# Editing a nanobody against a mitochondrial assembly protein

The starting design is a 121-residue nanobody with no reliably predicted position on its target, the human COX assembly mitochondrial protein homolog.

Target sequence: ALDPADQHLRHVEKDVLIPKIMREKAKERCSEQVQDFTKCCKNSGVLMVVKCRKENSALKECLTAYYNDPAFYEECKMEYLKEREEFRKTGIPTKKRLQKLPTSM

Starting nanobody: EVQLVESGGGVVQPGGSLRLSCAASGFISFVFGDYWYRQAAGIERELIARIDFGGNTYYVDSVKGRFTISRDNSENTMYLQMNSLRAEDTGLYYCAKNDLFLDDDDDELIWGQGTLVTVSS

In silico complex, binder last:
Amino acid sequence: ALDPADQHLRHVEKDVLIPKIMREKAKERCSEQVQDFTKCCKNSGVLMVVKCRKENSALKECLTAYYNDPAFYEECKMEYLKEREEFRKTGIPTKKRLQKLPTSM
Amino acid sequence: EVQLVESGGGVVQPGGSLRLSCAASGFISFVFGDYWYRQAAGIERELIARIDFGGNTYYVDSVKGRFTISRDNSENTMYLQMNSLRAEDTGLYYCAKNDLFLDDDDDELIWGQGTLVTVSS
Repeated sequence: ALDPADQHLRHVEKDVLIPKIMREKAKERCSEQVQDFTKCCKNSGVLMVVKCRKENSALKECLTAYYNDPAFYEECKMEYLKEREEFRKTGIPTKKRLQKLPTSM
Repeated sequence: EVQLVESGGGVVQPGGSLRLSCAASGFISFVFGDYWYRQAAGIERELIARIDFGGNTYYVDSVKGRFTISRDNSENTMYLQMNSLRAEDTGLYYCAKNDLFLDDDDDELIWGQGTLVTVSS
């Protein structure tokens, strides 16, 4: 039976859906570093592996800080639970990831 | 153009071990996550192991304790160590990577061609 007040997570929620939110949020939080790396890659072409090491390192440091932060994981989990609760109330999935939970297309 | 090349598959007896490798040929921009998928005959491809950028791992229950995903940043190579292999582990094993420039959709991964693992007595 469903327990809408329960914050218990199913395997797919914990192992697939929350990690997707983490990737999205980390890219947002590190958007400056993403932009710097992207611009460098576009300007450097195939030489980016040599020319963009500084930008690559800055992006790695930013992402690593968030991925290793338990508070960041908890934030992403709570965002998922908010999305799930909205879906349970309305029956309308507001995010693509929720559309895939019940069945595959 | 980037291609992922798996290696290390083969025929092994039950209880045996194999180590799969995944190497990229060509340019790689920025990898967010590394994945191993498995496809048995007549079944959709299933995620069996993941290691994210921060080093956090996931394993499907059927392989927990037997399989270990890892990567070697100095060689830009990902591995799947498979121990205590069973007949039901038989299938085509794919590595996959989530690149920074791909859409955030579930279906936007860079895929390898697959390496066959056969566990038979």

All structures and binding outcomes here come from computation, not measurement. Each mutant is compared with the baseline, the best design so far. Numbering runs sequentially along each chain rather than by an antibody scheme. Residues belong to the nanobody unless marked as the target's, and CDR1, CDR2 and CDR3 are its binding loops.

## 1. F27L, F53Y and N56I

Q: Phe27 in CDR1 and Phe53 and Asn56 in CDR2 have no dependable contacts yet. What do F27L, F53Y and N56I do together?

A: The mutant scores slightly below the baseline and is dropped. Its placement is also uncertain, so contacts cannot explain the difference.

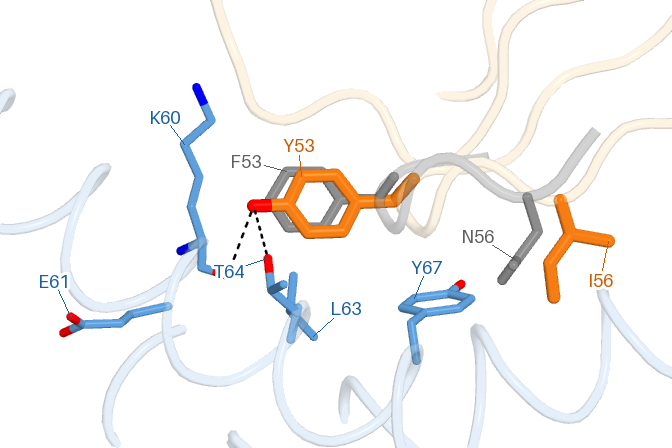
F53Y and N56I near target Lys60, Leu63 and Tyr67, with old side chains gray, new ones orange and target residues blue. Only one of the repeated predictions is pictured each time, with dashes for its possible hydrogen bonds; a bond that most other predictions lack is treated as absent in the text.

## 2. F53I

Q: What if F53I alone replaces that aromatic ring with a branched aliphatic side chain?

A: Computed binding goes up sharply, and this becomes the baseline. The nanobody now has a defined position, with Ile53 against target Lys60, Leu63 and Tyr67. This helical patch probably suits a compact hydrophobic group better than a broad ring.

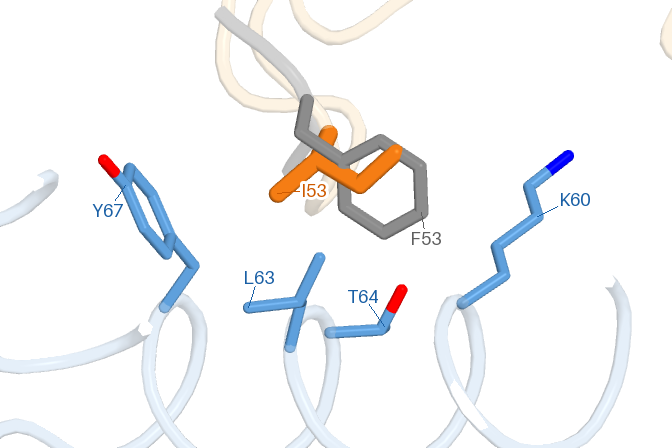
F53I beside target Lys60, Leu63, Thr64 and Tyr67.

## 3. D99Y and D106W

Q: In CDR3, Asp99 hydrogen-bonds through its backbone to target Arg23, and Asp106 forms a salt bridge with target Lys96. How do D99Y and D106W fare?

A: The calculation disfavors them, so the baseline stays. Trp106 lies against target Arg23, Lys27, Val34 and Leu63, while Tyr99 finds no lasting partner. The nanobody shifts, and Phe30 leaves target Phe37, Asn56 and Leu59. The new packing may not repay these losses.

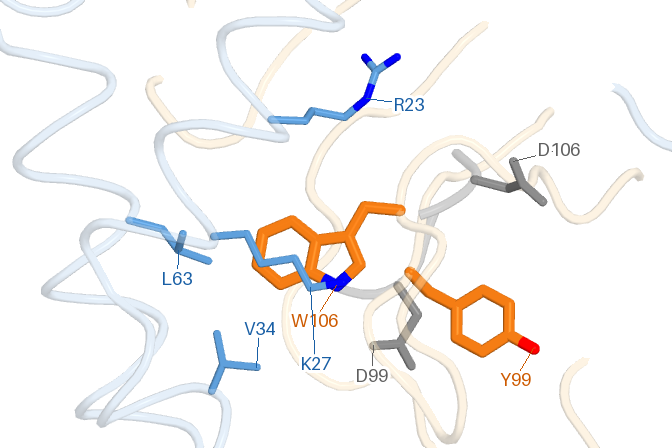
D99Y and D106W with target Arg23, Lys27, Val34 and Leu63, the old binder overlaid on the new pose.

## 4. G54Q

Q: Gly54 in CDR2 grazes target Thr64, Tyr67 and Asn68. What happens when G54Q adds a side chain?

A: The mutant scores far below the baseline and is discarded. It has no reliable placement. Glutamine may crowd the helix, or the loop may need glycine's backbone freedom.

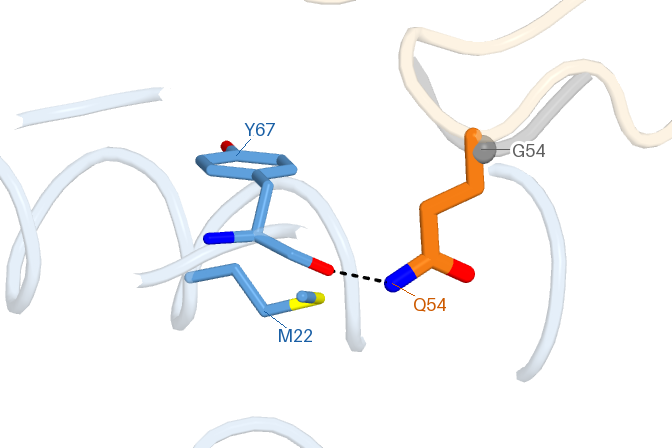
G54Q with target Met22 and Tyr67, the old binder overlaid on the new pose.

## 5. F32L and D52N

Q: Phe32 in CDR1 rests against target Arg23, Leu63 and Tyr67, and Asp52 in CDR2 meets that same tyrosine. What comes of F32L and D52N?

A: Computed binding is essentially unchanged, and the baseline stands. Leu32 keeps the same partners, suggesting the ring is dispensable. Asn52 adds a hydrogen bond to the backbone of target Tyr67, but the nanobody's Asn56 loses one there, perhaps an even trade.

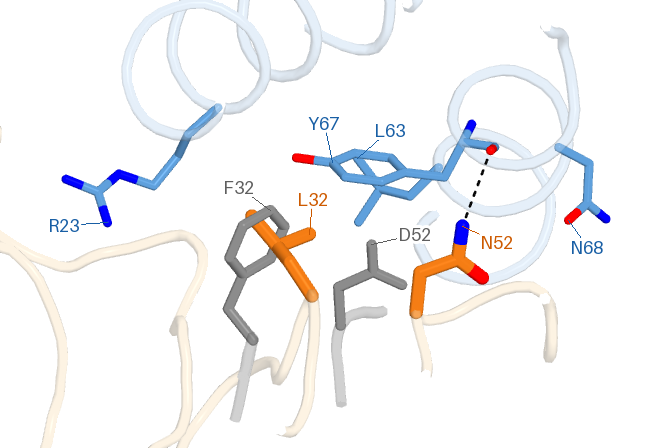
F32L and D52N beside target Arg23, Leu63, Tyr67 and Asn68.

## 6. S29D

Q: Ser29 in CDR1 only brushes target Phe37, Met48 and Asn56. How does S29D, with its negative charge, compare?

A: It is probably disfavored by the calculation and is not kept. Asp29 hydrogen-bonds to target Asn56 and touches target Lys60, but the nanobody moves and Phe30 loses target Phe37, Asn56 and Leu59. The polar contact may come at the expense of packing.

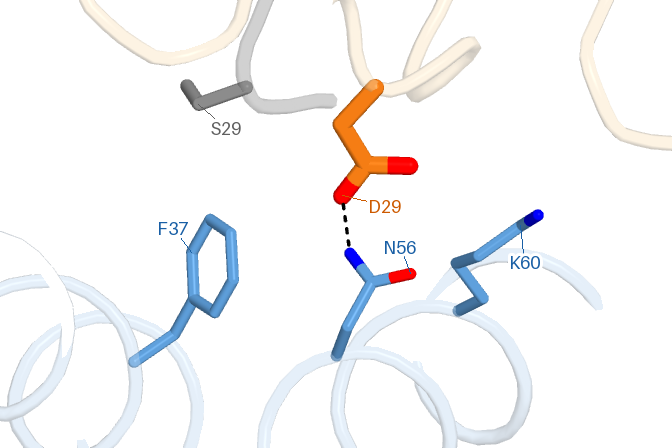
S29D with target Phe37, Asn56 and Lys60, the old binder overlaid on the new pose.

## 7. R50Y

Q: Arg50 in CDR2 hydrogen-bonds to the backbone of target Asp15. What does R50Y change?

A: The mutant scores about level with the baseline, which stays. Tyr50 settles against target Pro19 as the nanobody shifts. Asp61 gains a hydrogen bond to target His11 while Asn56 loses one to target Asn68, so gains and losses may cancel.

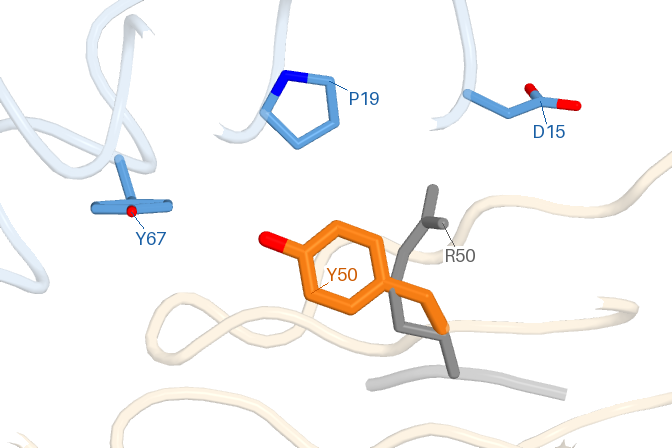
R50Y near target Asp15, Pro19 and Tyr67.

## 8. R50N and F101L

Q: Arg50 has that same backbone partner, and Phe101 in CDR3 nestles among target Val34, Phe37 and Leu59. What about shortening both with R50N and F101L?

A: This mutant is expected to be a weaker binder and is set aside. Asn50 hardly reaches target Asp15, and Leu101 touches target Phe37 and Thr38. Reduced hydrophobic coverage is a plausible cause, though neither edit is tested alone.

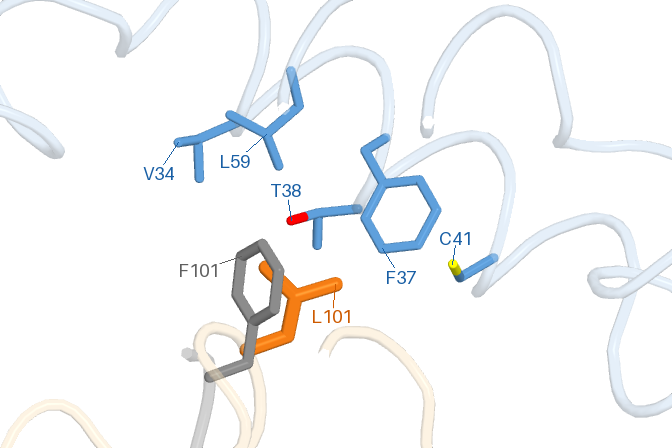
F101L among target Val34, Phe37, Thr38 and Leu59.

## 9. F32L, G33Y and D52N

Q: Gly33 in CDR1 has no steady partner, while Phe32 touches target Arg23, Leu63 and Tyr67, and Asp52 shares that tyrosine. How do F32L, G33Y and D52N combine?

A: The calculation favors them, and all three enter the baseline. Tyr33 lies against target Pro19 and Tyr67, Leu32 keeps the old contacts, and Asn52 hydrogen-bonds to the backbone of target Tyr67. The other two edits are neutral together in mutant 5, so G33Y likely supplies the gain by filling unused space.

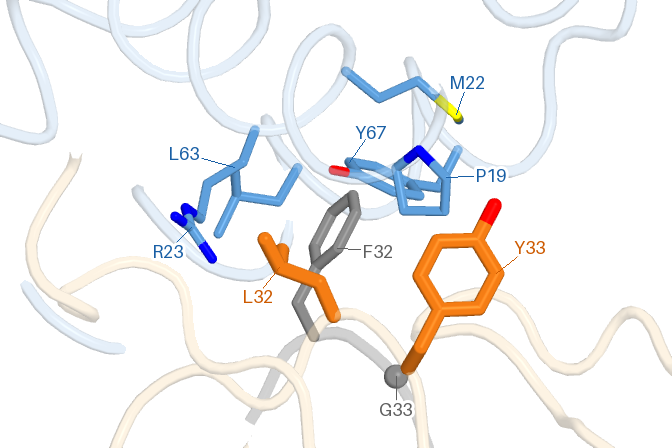
F32L and G33Y with target Pro19, Arg23, Leu63 and Tyr67, the old binder overlaid on the new pose.

## 10. I53T

Q: Ile53 now contacts target Leu63 and Tyr67. What is the effect of I53T, which keeps the branching but is smaller and more polar?

A: Computed binding goes down steeply, so isoleucine stays. The nanobody no longer has a trustworthy position, suggesting that this patch needs hydrophobic surface and that branching alone is insufficient.

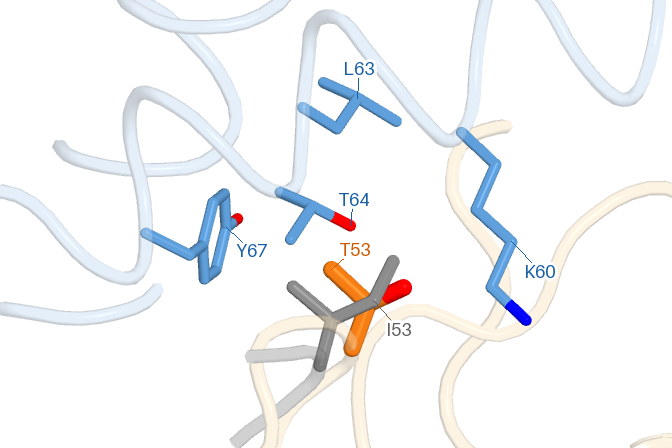
I53T with target Lys60, Leu63, Thr64 and Tyr67.

## 11. S29D, F30I and N98D

Q: In CDR1, Ser29 skims target Phe37, Asn56 and Lys60, while Phe30 presses on those three plus target Leu59 and Leu63. Asn98 in CDR3 hydrogen-bonds to target Arg23. What do S29D, F30I and N98D yield?

A: Computed binding holds about steady, and none is kept. Asp98 forms a salt bridge with target Arg23, Asp29 hydrogen-bonds to target Asn56, and Ile30 retains only target Leu59 and Lys60. Tyr35 and Arg50 lose their bonds to target Asp15, possibly offsetting the gains.

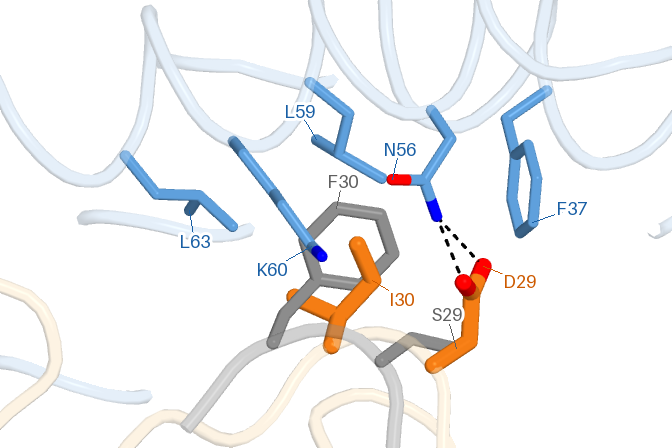
S29D and F30I beside target Phe37, Asn56, Leu59 and Lys60.

## 12. I28G and F30I

Q: Ile28 in CDR1 makes no consistent contact, and Phe30 still spans the patch around target Phe37 and Leu59. Where do I28G and F30I lead?

A: The mutant scores above the baseline and replaces it. Gly28 lightly touches target Phe37, Cys41 and Met48, and Ile30 meets target Phe37, Leu59 and Lys60. Phe27 gains target Val46 and Val49. Less bulk may let the loop settle closer, though neither edit can be credited alone.

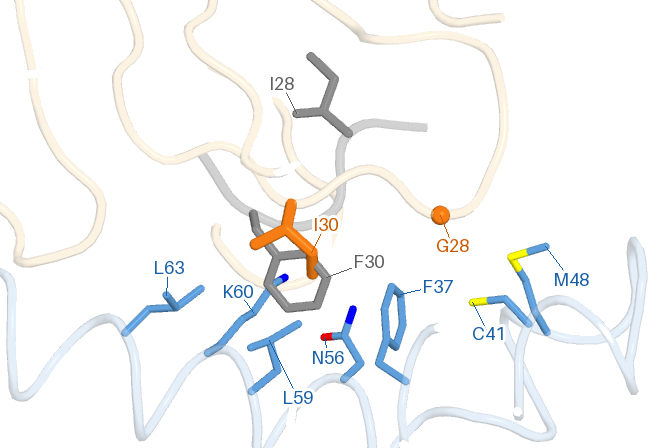
I28G and F30I near target Phe37, Cys41, Met48, Leu59 and Lys60.

## 13. I53N and N98M

Q: Ile53 sits on target Lys60, Leu63 and Tyr67, and Asn98 hydrogen-bonds to target Arg23. What follows from I53N and N98M?

A: A much weaker binder is expected, and the baseline holds. Asn53 keeps only target Tyr67, while Met98 trades the hydrogen bond for contact with target Pro19 and Lys20. A polar residue at 53 may hurt, as with I53T, but N98M could contribute.

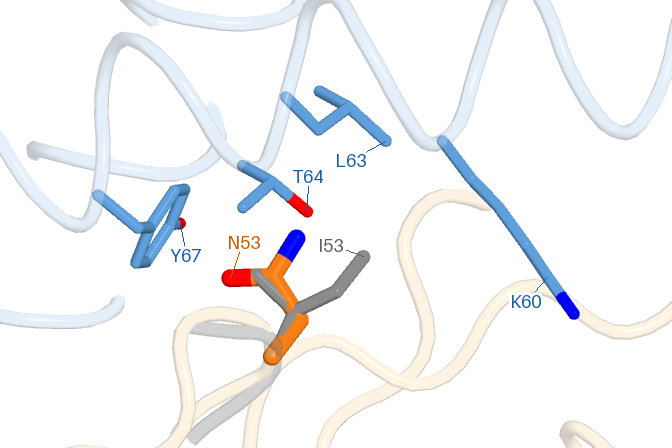
I53N with target Lys60, Leu63, Thr64 and Tyr67.

## 14. Y33L and I53Y

Q: Tyr33 contacts target Pro19 and Tyr67, and Ile53 contacts target Lys60, Leu63 and Tyr67. What if Y33L and I53Y exchange their aromatic and aliphatic characters?

A: The calculation strongly disfavors the pair, and neither is kept. No dependable placement remains. This fits the idea that rings suit position 53 poorly, although losing Tyr33 may matter too.

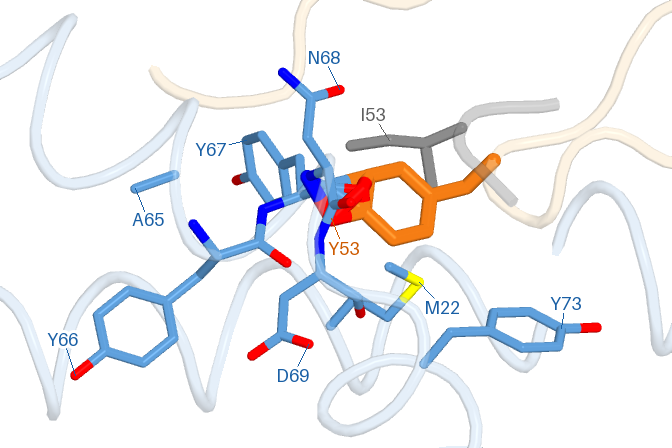
I53Y with target Met22, Tyr66, Tyr67 and Asn68, the old binder overlaid on the new pose.

## What this target wants

The best design is mutant 12, carrying I28G, F30I, F32L, G33Y, D52N and F53I. It scores far above the start, with a confidently predicted interface.

Final nanobody: EVQLVESGGGVVQPGGSLRLSCAASGFGSIVLYDYWYRQAAGIERELIARINIGGNTYYVDSVKGRFTISRDNSENTMYLQMNSLRAEDTGLYYCAKNDLFLDDDDDELIWGQGTLVTVSS

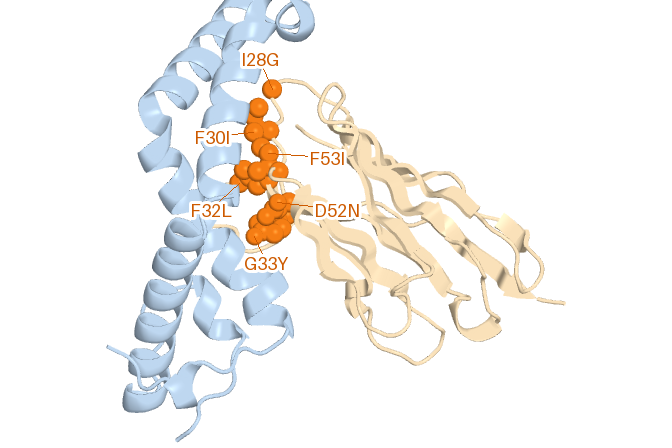
The whole final complex, with the target pale blue, the binder pale orange and side chains that differ from the start as orange spheres.

The predictions favor hydrophobic packing on the target's helices. The clearest preference is isoleucine at 53, against target Lys60, Leu63 and Tyr67, with glycine beside it at 54. Tyrosine is favored at 33, bridging target Pro19 and Tyr67, while 32 appears to accept leucine or phenylalanine. Gly28 and Ile30 are favored as a pair near target Phe37, with Phe27 and Phe101 covering nearby hydrophobic surface.

Polar contacts complete the modelled interface, though their individual value is less certain. Tyr35 and Arg50 engage target Asp15, and Asn98 bonds to target Arg23. The acidic Asp104 pairs with target Arg23 and Lys27, and Asp107 with target Lys20.

The predictions argue against polar or aromatic residues at 53, glutamine at 54, and the pairs D99Y with D106W and R50N with F101L. They also give little reward for a new hydrogen bond or salt bridge when existing contacts are lost in exchange.